Substitutions in a nanobody against a Macrococcus transposase

Target, a transposase from Macrococcus (possibly a single domain): MYLKPGILYDKNEDIICEILRIKNNMFQIIKFSKGRKIWACGMNEHETKRFKRMNKLFYKDELQRMNANG

Starting nanobody, numbered sequentially along the chain: DVQLVESGGGLVQAGGSLRVSCAASGRTFSIFSMGWFRQAPGKEREFVAAISSSGGSTYYADSVKGRFTISRDSAKNTVYLQMNSLKPEDTAVYYCAASASSDLSGLRDEFFYLYWGQGTQVTVSS

Predicted starting complex, target first:
Amino acid sequence: MYLKPGILYDKNEDIICEILRIKNNMFQIIKFSKGRKIWACGMNEHETKRFKRMNKLFYKDELQRMNANG
Amino acid sequence: DVQLVESGGGLVQAGGSLRVSCAASGRTFSIFSMGWFRQAPGKEREFVAAISSSGGSTYYADSVKGRFTISRDSAKNTVYLQMNSLKPEDTAVYYCAASASSDLSGLRDEFFYLYWGQGTQVTVSS
Repeated sequence: MYLKPGILYDKNEDIICEILRIKNNMFQIIKFSKGRKIWACGMNEHETKRFKRMNKLFYKDELQRMNANG
Repeated sequence: DVQLVESGGGLVQAGGSLRVSCAASGRTFSIFSMGWFRQAPGKEREFVAAISSSGGSTYYADSVKGRFTISRDSAKNTVYLQMNSLKPEDTAVYYCAASASSDLSGLRDEFFYLYWGQGTQVTVSS
């Protein structure tokens, strides 16, 4: 899985968080609540990929591919 | 990956004390902030306490402030939750969790915790 800046969604297409690259190997995660940004944290690439996988979060294009295969 | 194992749960009378422990294995313990969460039957899991990776900052849910103390021992790769003046409402499964977050405001939110233990049951009888 290639990690890129962008909005992450759950399987229901709800916006969950945004990934930002702030350094070469540091990403900031900003959680949305009620459509507003309320929390942030910083993680390296490995931690961010694990975070994305553990929370079952997807880029929009990933969701589109998953739905197209179904 | 990090494996977390809680221990020290049990049955205790109201007003009593209990210490639960969380042993970490695998990747370096020192880079993680650590948190305790609890889940009572029929309720959502809630934040209890957190400690920064350095041990310099601690955070507590209002319901446990003054009664519970979180601490860590980097030599033993272990985090502790000392629970004093226990109440029946403290009855829950207590979970240890690890966060790589450098933003302390996120430590209350389980969303930012990457690794979780299996939980240890604490039962406070009246």

None of these nanobodies was made or assayed, so every structure and every effect on binding is a prediction.

1. Y115F ranked worse than the starting design, which remained the parent. The substitution removed the hydroxyl from Tyr115, at the end of the binder's CDR3, and kept the aromatic ring. Neither design had a reliable placement on the target, so no contact could account for the drop.

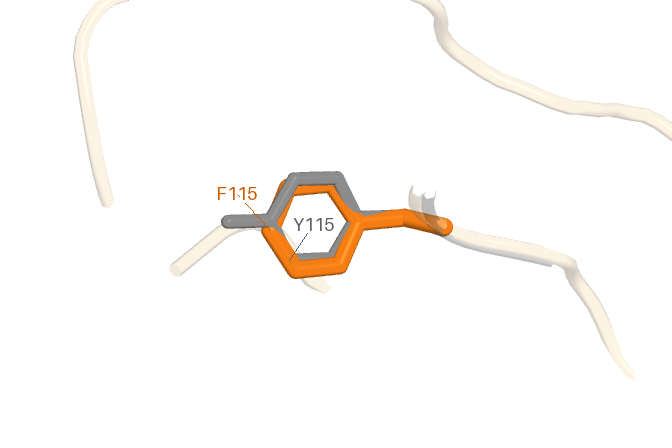
Y115F, with the parent laid onto the variant's pose and no target residue near enough to draw; close-ups show old side chains in gray, new ones in orange and target residues in blue. These views use one predicted model apiece and draw its polar contacts as dashes; the text follows the consensus of the predictions, so the two can differ.

2. S101N+G106L lowered predicted affinity. In CDR3, a small hydroxyl side chain became a larger amide, and a flexible glycine became a bulky hydrophobe. The binding mode was uncertain before and after, and the two effects could not be separated.

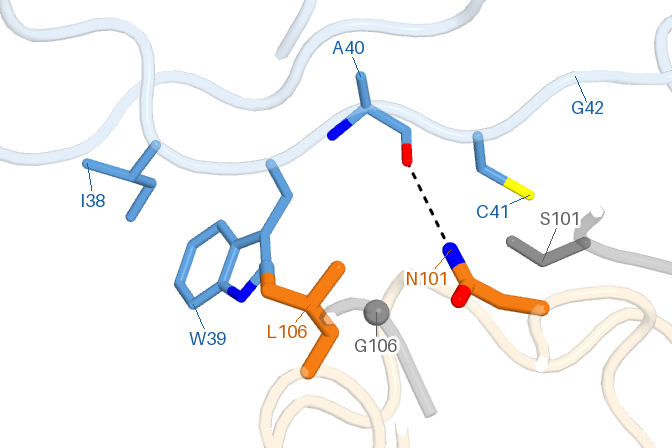
S101N+G106L, shown with target residues Ile38 to Gly42.

3. D103I was expected to be a weaker binder than the parent. It exchanged a negative charge in CDR3 for a branched hydrocarbon. The added hydrophobicity did not produce a dependable pose, leaving the loss unexplained.

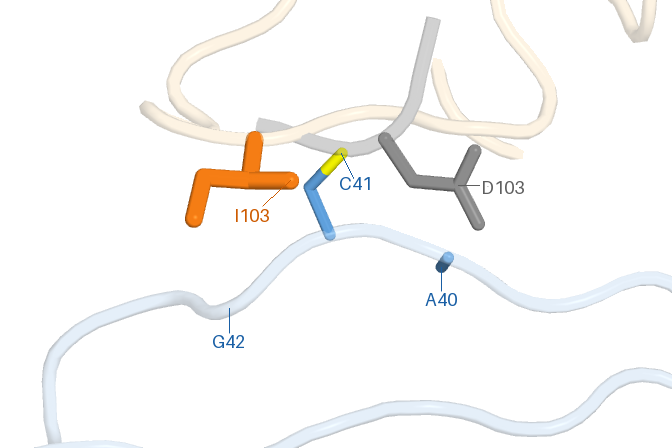
D103I, shown with target Ala40, Cys41 and Gly42.

4. F111L scored below the parent. This CDR3 position stayed hydrophobic but lost its flat aromatic face. With both complexes poorly defined, it was unclear what either side chain touched.

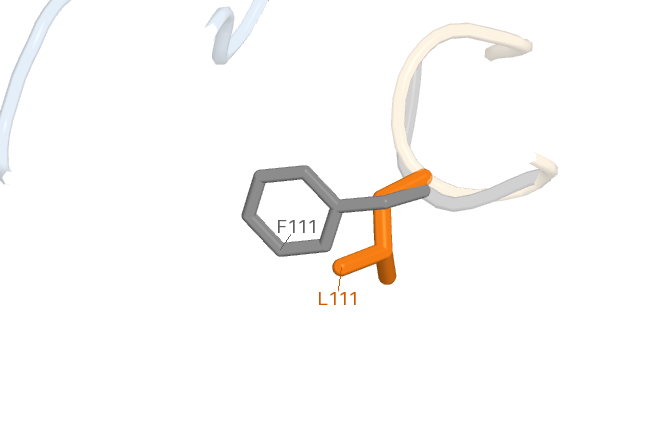
F111L, with the parent superimposed on the variant's pose and no target residue within drawing range.

5. With G106S, predicted affinity decreased. Serine, like the leucine in variant 2, would restrict backbone angles that are open to glycine. CDR3 may have needed that freedom, although there was no trustworthy pose against which to check the idea.

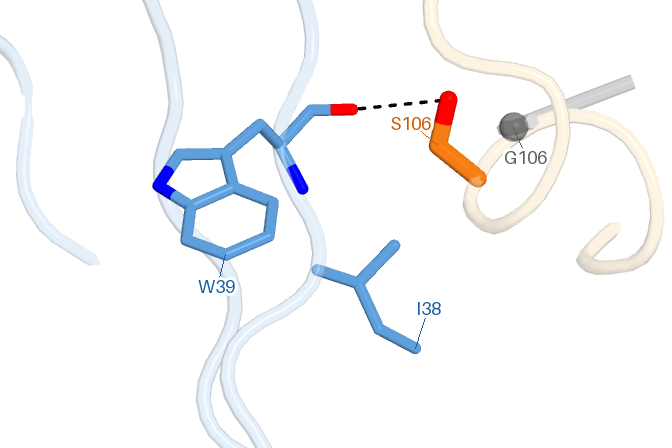
G106S, alongside target Ile38 and Trp39.

6. D109E ranked worse than the parent. The CDR3 side chain kept its charge and grew by a methylene group, which suggested that charge alone was not enough here. Its partners could not be assigned in either model.

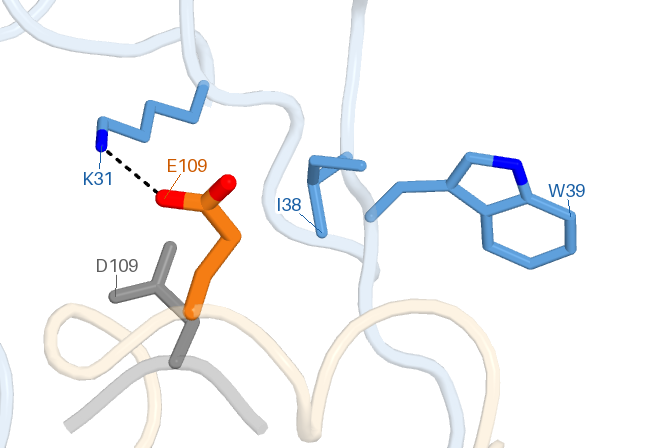
D109E, alongside target Lys31, Ile38 and Trp39.

7. For F111L+F112L, predicted affinity was lower. Neighboring aromatic rings in CDR3 both became smaller aliphatic groups, and the nanobody's placement remained unresolved. The starting design was still the parent.

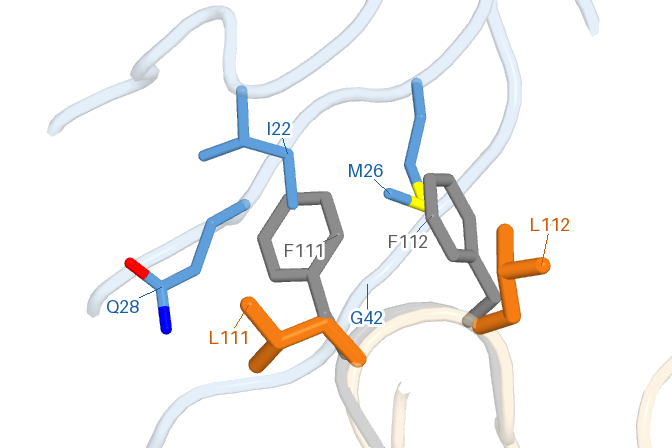
F111L+F112L, with the parent laid onto the variant's pose and target Ile22, Met26, Gln28 and Gly42 drawn.

8. I31T+L104P ranked far better and became the parent. The nanobody now adopted a well-defined pose, yet neither Thr31 in its CDR1 nor Pro104 in its CDR3 made lasting contact with the target. The benefit was therefore probably indirect. Proline restricts the backbone and may have held CDR3 in a suitable shape, while threonine made CDR1 less hydrophobic. Neither substitution was tried alone, so neither could be given the credit.

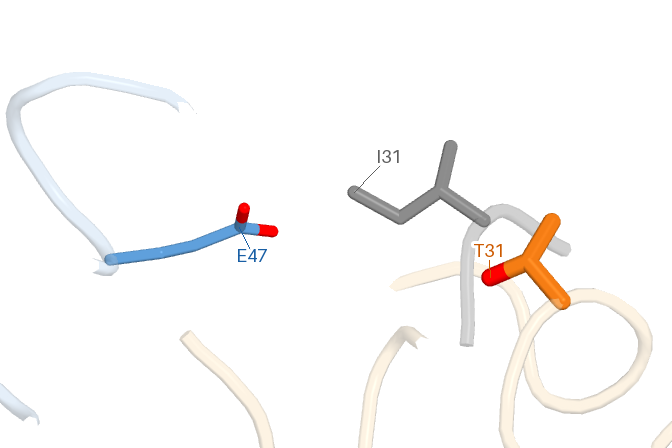
The I31T substitution, shown with target Glu47.

9. D103W+G106W sharply decreased predicted affinity. In the parent, binder Asp103 only grazed target Ala40, and binder Gly106 lightly brushed target Trp39. With tryptophan at both positions, the defined pose was lost. The large indole rings may have crowded this target strand or distorted CDR3, since a light contact does not necessarily mean there is room to fill.

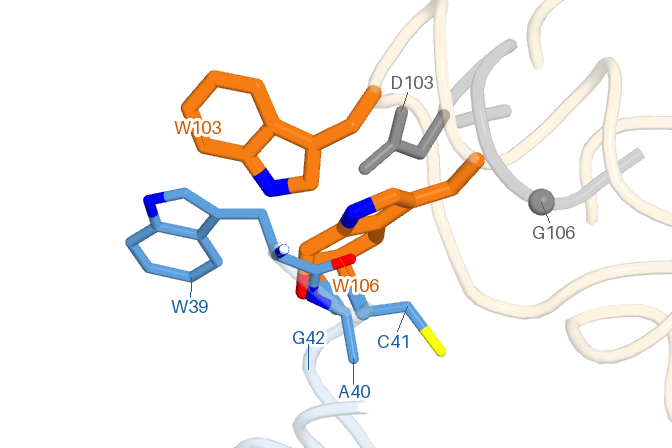
D103W+G106W, shown with target Trp39, Ala40, Cys41 and Gly42.

10. S101T scored far below the parent. Binder Ser101 had rested against target Cys41, whereas Thr101 lay against Ala40. Elsewhere, binder Asp109 lost its hydrogen bond and packing with target Trp39, and binder Phe111 lost its backbone hydrogen bond with target Asn55. Phe111 picked up contacts with target Cys17 and Phe51, as did binder Phe112 with target Lys31. The extra methyl group appeared to have rearranged the CDR3 interface, trading hydrogen bonds for packing that did not compensate.

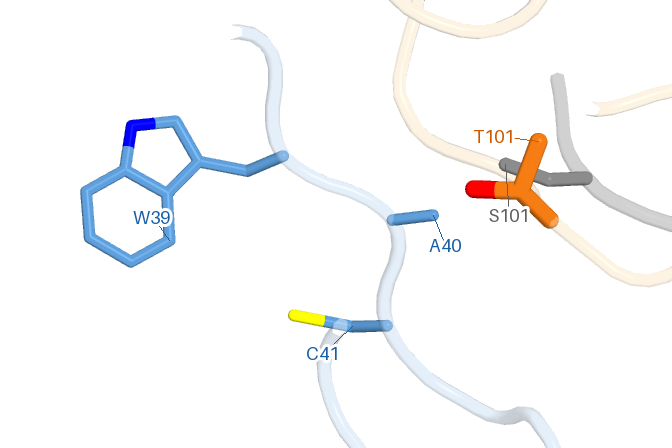
S101T, with target Trp39, Ala40 and Cys41.

11. F112L increased predicted affinity and was carried forward. Binder Leu112 packed against target Trp39 and Cys41, just as phenylalanine had, while binder Ser101 eased away from Cys41. No new contact explained the gain. A smaller, more adaptable hydrophobe may simply have fitted this strand surface better than a rigid ring.

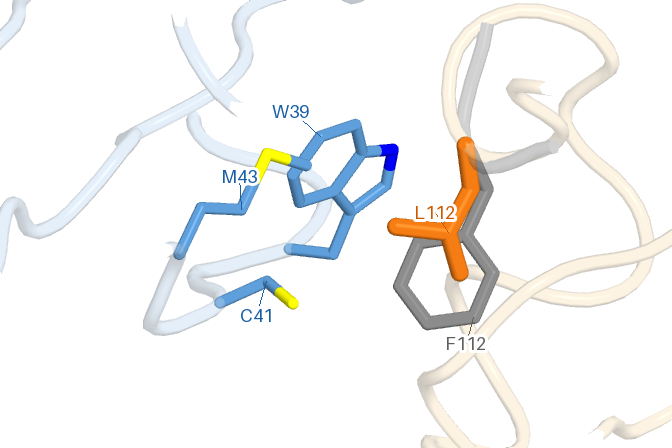
F112L, with target Trp39, Cys41 and Met43.

12. S101T, now made on the Leu112 parent, ranked worse. Binder Thr101 packed against target Cys41, which serine had only skimmed, so closer contact did not amount to an improvement. The penalty was smaller than in variant 10, suggesting that the cost of threonine depended on the side chain at binder position 112.

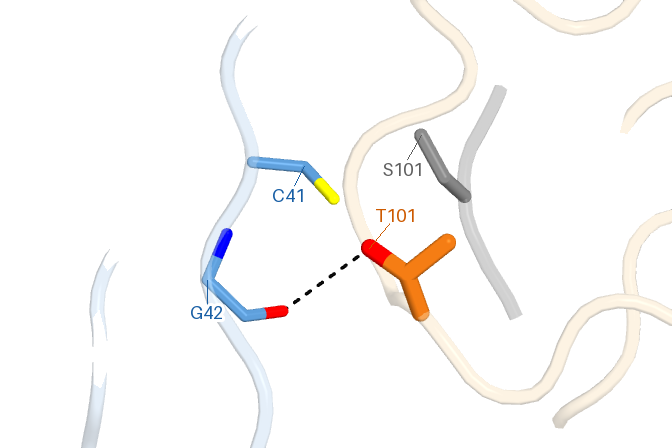
S101T, with target Cys41 and Gly42.

13. F32Y left predicted affinity about the same, and the parent was kept. Neither phenylalanine nor tyrosine at this CDR1 position engaged the target consistently, so the added hydroxyl presumably had little to gain or disrupt.

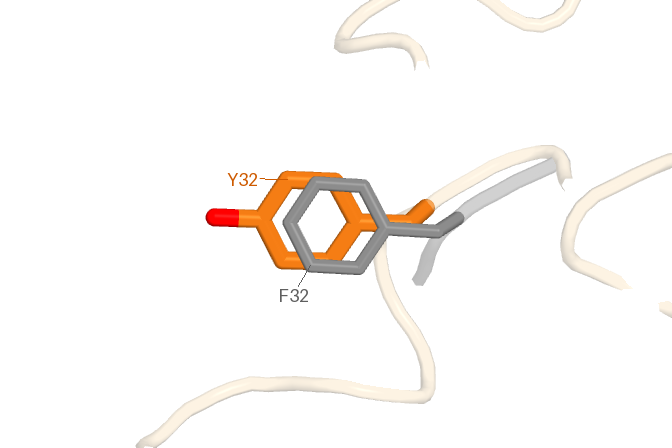
F32Y, with no target residue close enough to be shown.

14. D109N+F111Y was expected to be a much weaker binder. In the parent, binder Asp109 formed a salt bridge with target Lys31 and both hydrogen-bonded to and packed against target Trp39. Binder Phe111 lay against target Ile16, Lys31 and Asn55, with a backbone hydrogen bond to Asn55. The variant could not be placed reliably. Asparagine removed the charge needed for the salt bridge, and tyrosine brought a hydroxyl to a partly nonpolar site. Either change, or both, could have been responsible.

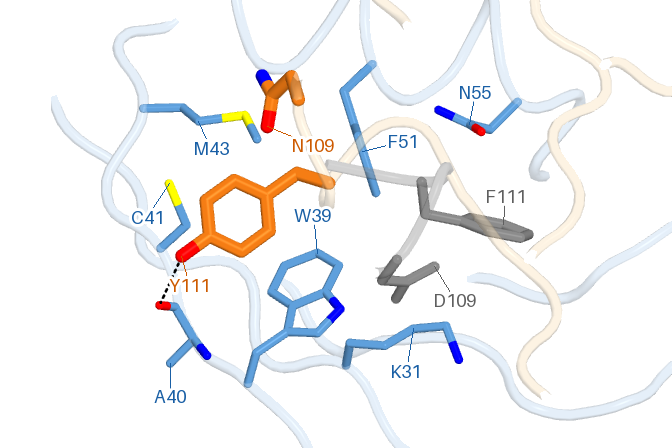
D109N+F111Y, among target residues including Lys31, Trp39, Phe51 and Asn55.

15. With L114F, predicted affinity was far lower. Binder Leu114 had nestled against Glu47, Arg50 and Phe51 on the target's helical surface and made a backbone hydrogen bond with Arg50. Phenylalanine left the complex without a dependable pose. Both side chains are hydrophobic, so the likely problem was size and shape, with the ring too large for the space that leucine occupied.

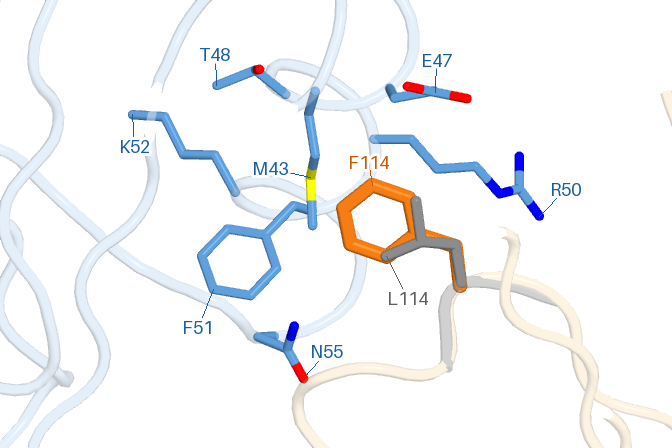
L114F, with the variant laid onto the parent's pose near target residues including Met43, Glu47, Arg50 and Phe51.

16. S33A scored about level with the parent and was not retained. This CDR1 residue had no persistent target contact with or without its hydroxyl. Binder Ser101 regained its packing against target Cys41, again suggesting that this contact was worth little by itself.

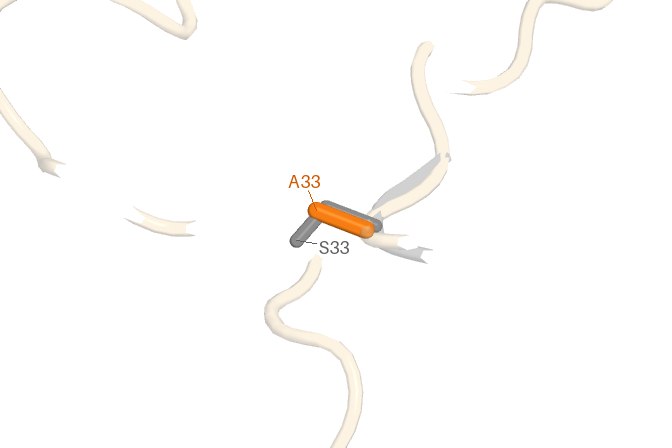
S33A, with no target residue near enough to appear.

17. F111Q ranked far worse than the parent. Binder Gln111 made a backbone hydrogen bond with target Lys31, but gave up the ring's packing against Ile16, Lys31 and Asn55 and the backbone bond to Asn55. The pose shifted, and packing was also lost between binder Asp109 and target Trp39, and between binder Leu114 and target Arg50. Phe111 thus seemed to anchor the surrounding loop in a way that a flexible polar side chain could not.

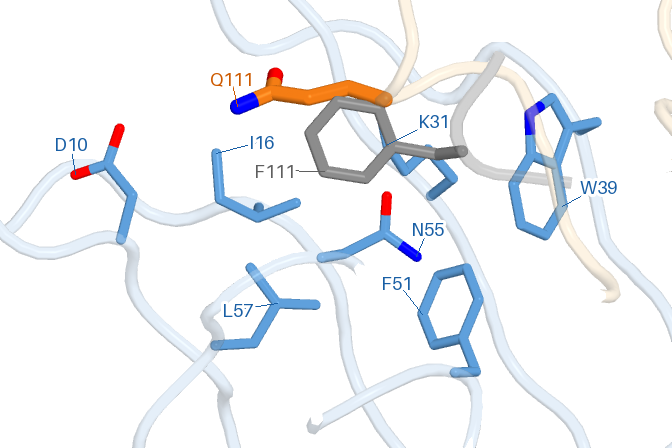
F111Q, among target residues including Ile16, Lys31, Trp39, Phe51 and Asn55.

18. S101M+F111S caused a large decrease in predicted affinity. Serine removed the ring that had lain against target Ile16, Lys31 and Asn55, while methionine put a long side chain where binder Ser101 had just reached target Cys41. No credible pose remained. Loss of the ring was a plausible cause in light of variant 17, but Met101 may also have contributed.

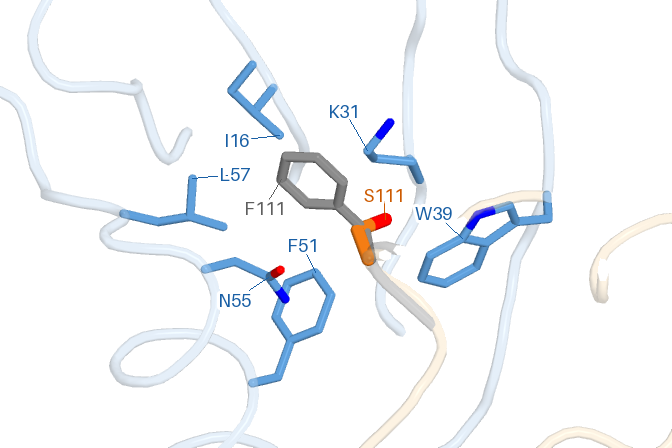
F111S, with the variant laid onto the parent's pose near target residues including Ile16, Lys31, Trp39 and Asn55.

19. S101T+L112I scored above the parent and replaced it. Binder Thr101 packed against target Cys41, while binder Ile112 kept leucine's contact with target Trp39 but not the one with Cys41. S101T alone had been unfavorable on the same parent in variant 12, so isoleucine made the difference when threonine was present. Moving the branch point at position 112 may have left room for threonine beside Cys41. L112I was not tried with Ser101.

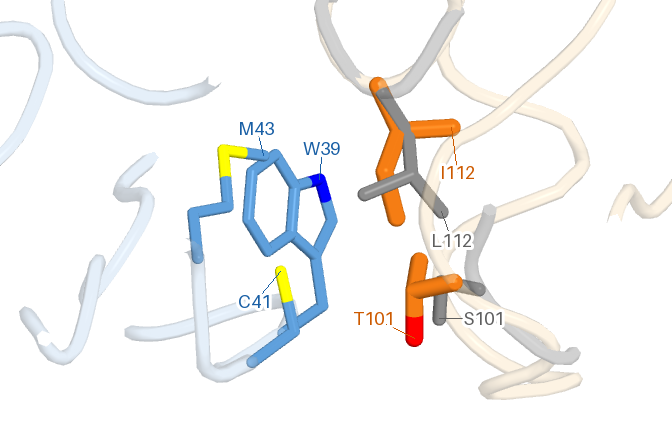
S101T+L112I, with target Trp39, Cys41 and Met43.

Variant 19 was the best design overall. It carried I31T+S101T+L104P+F112I relative to the starting nanobody, ranked far better than that design and had a confidently predicted interface.

Final sequence: DVQLVESGGGLVQAGGSLRVSCAASGRTFSTFSMGWFRQAPGKEREFVAAISSSGGSTYYADSVKGRFTISRDSAKNTVYLQMNSLKPEDTAVYYCAASATSDPSGLRDEFIYLYWGQGTQVTVSS

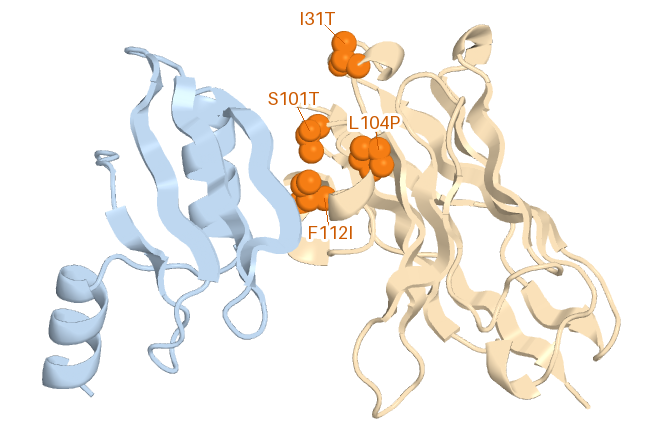
The whole final complex, with the target in pale blue, the binder in pale orange and the side chains that differ from the start as orange spheres.

For this target, the predictions favored a CDR3 that spanned the strand surface around Lys31, Trp39 and Cys41 and the helical surface from Glu47 to Asn55. Binder positions 109, 111 and 114 appeared to carry the interface. The preferred residues were a short acidic Asp109 to pair with target Lys31 and Trp39, an aromatic Phe111 against target Ile16, Lys31 and Asn55, and an aliphatic Leu114 against target Met43, Glu47, Arg50 and Phe51. Around them, binder Ala100 met target Glu47, binder Tyr115 lay against target Arg50, and the binder's framework Asp1 hydrogen-bonded to target His46.

Beside target Trp39 and Cys41, the predictions favored a medium-sized aliphatic residue at binder position 112, and Thr101 only in company with Ile112. They also favored the binder's Thr31 and Pro104, taken as a pair, despite their lack of steady contact, while conservative substitutions at positions 32 and 33 made little difference. The changes to avoid, on these predictions, were removing the ring at 111, putting a ring at 114, and placing tryptophans at 103 and 106 together. Every variant that replaced binder Gly106 or Asp109 also ranked worse, although those results came from paired substitutions or uncertain poses.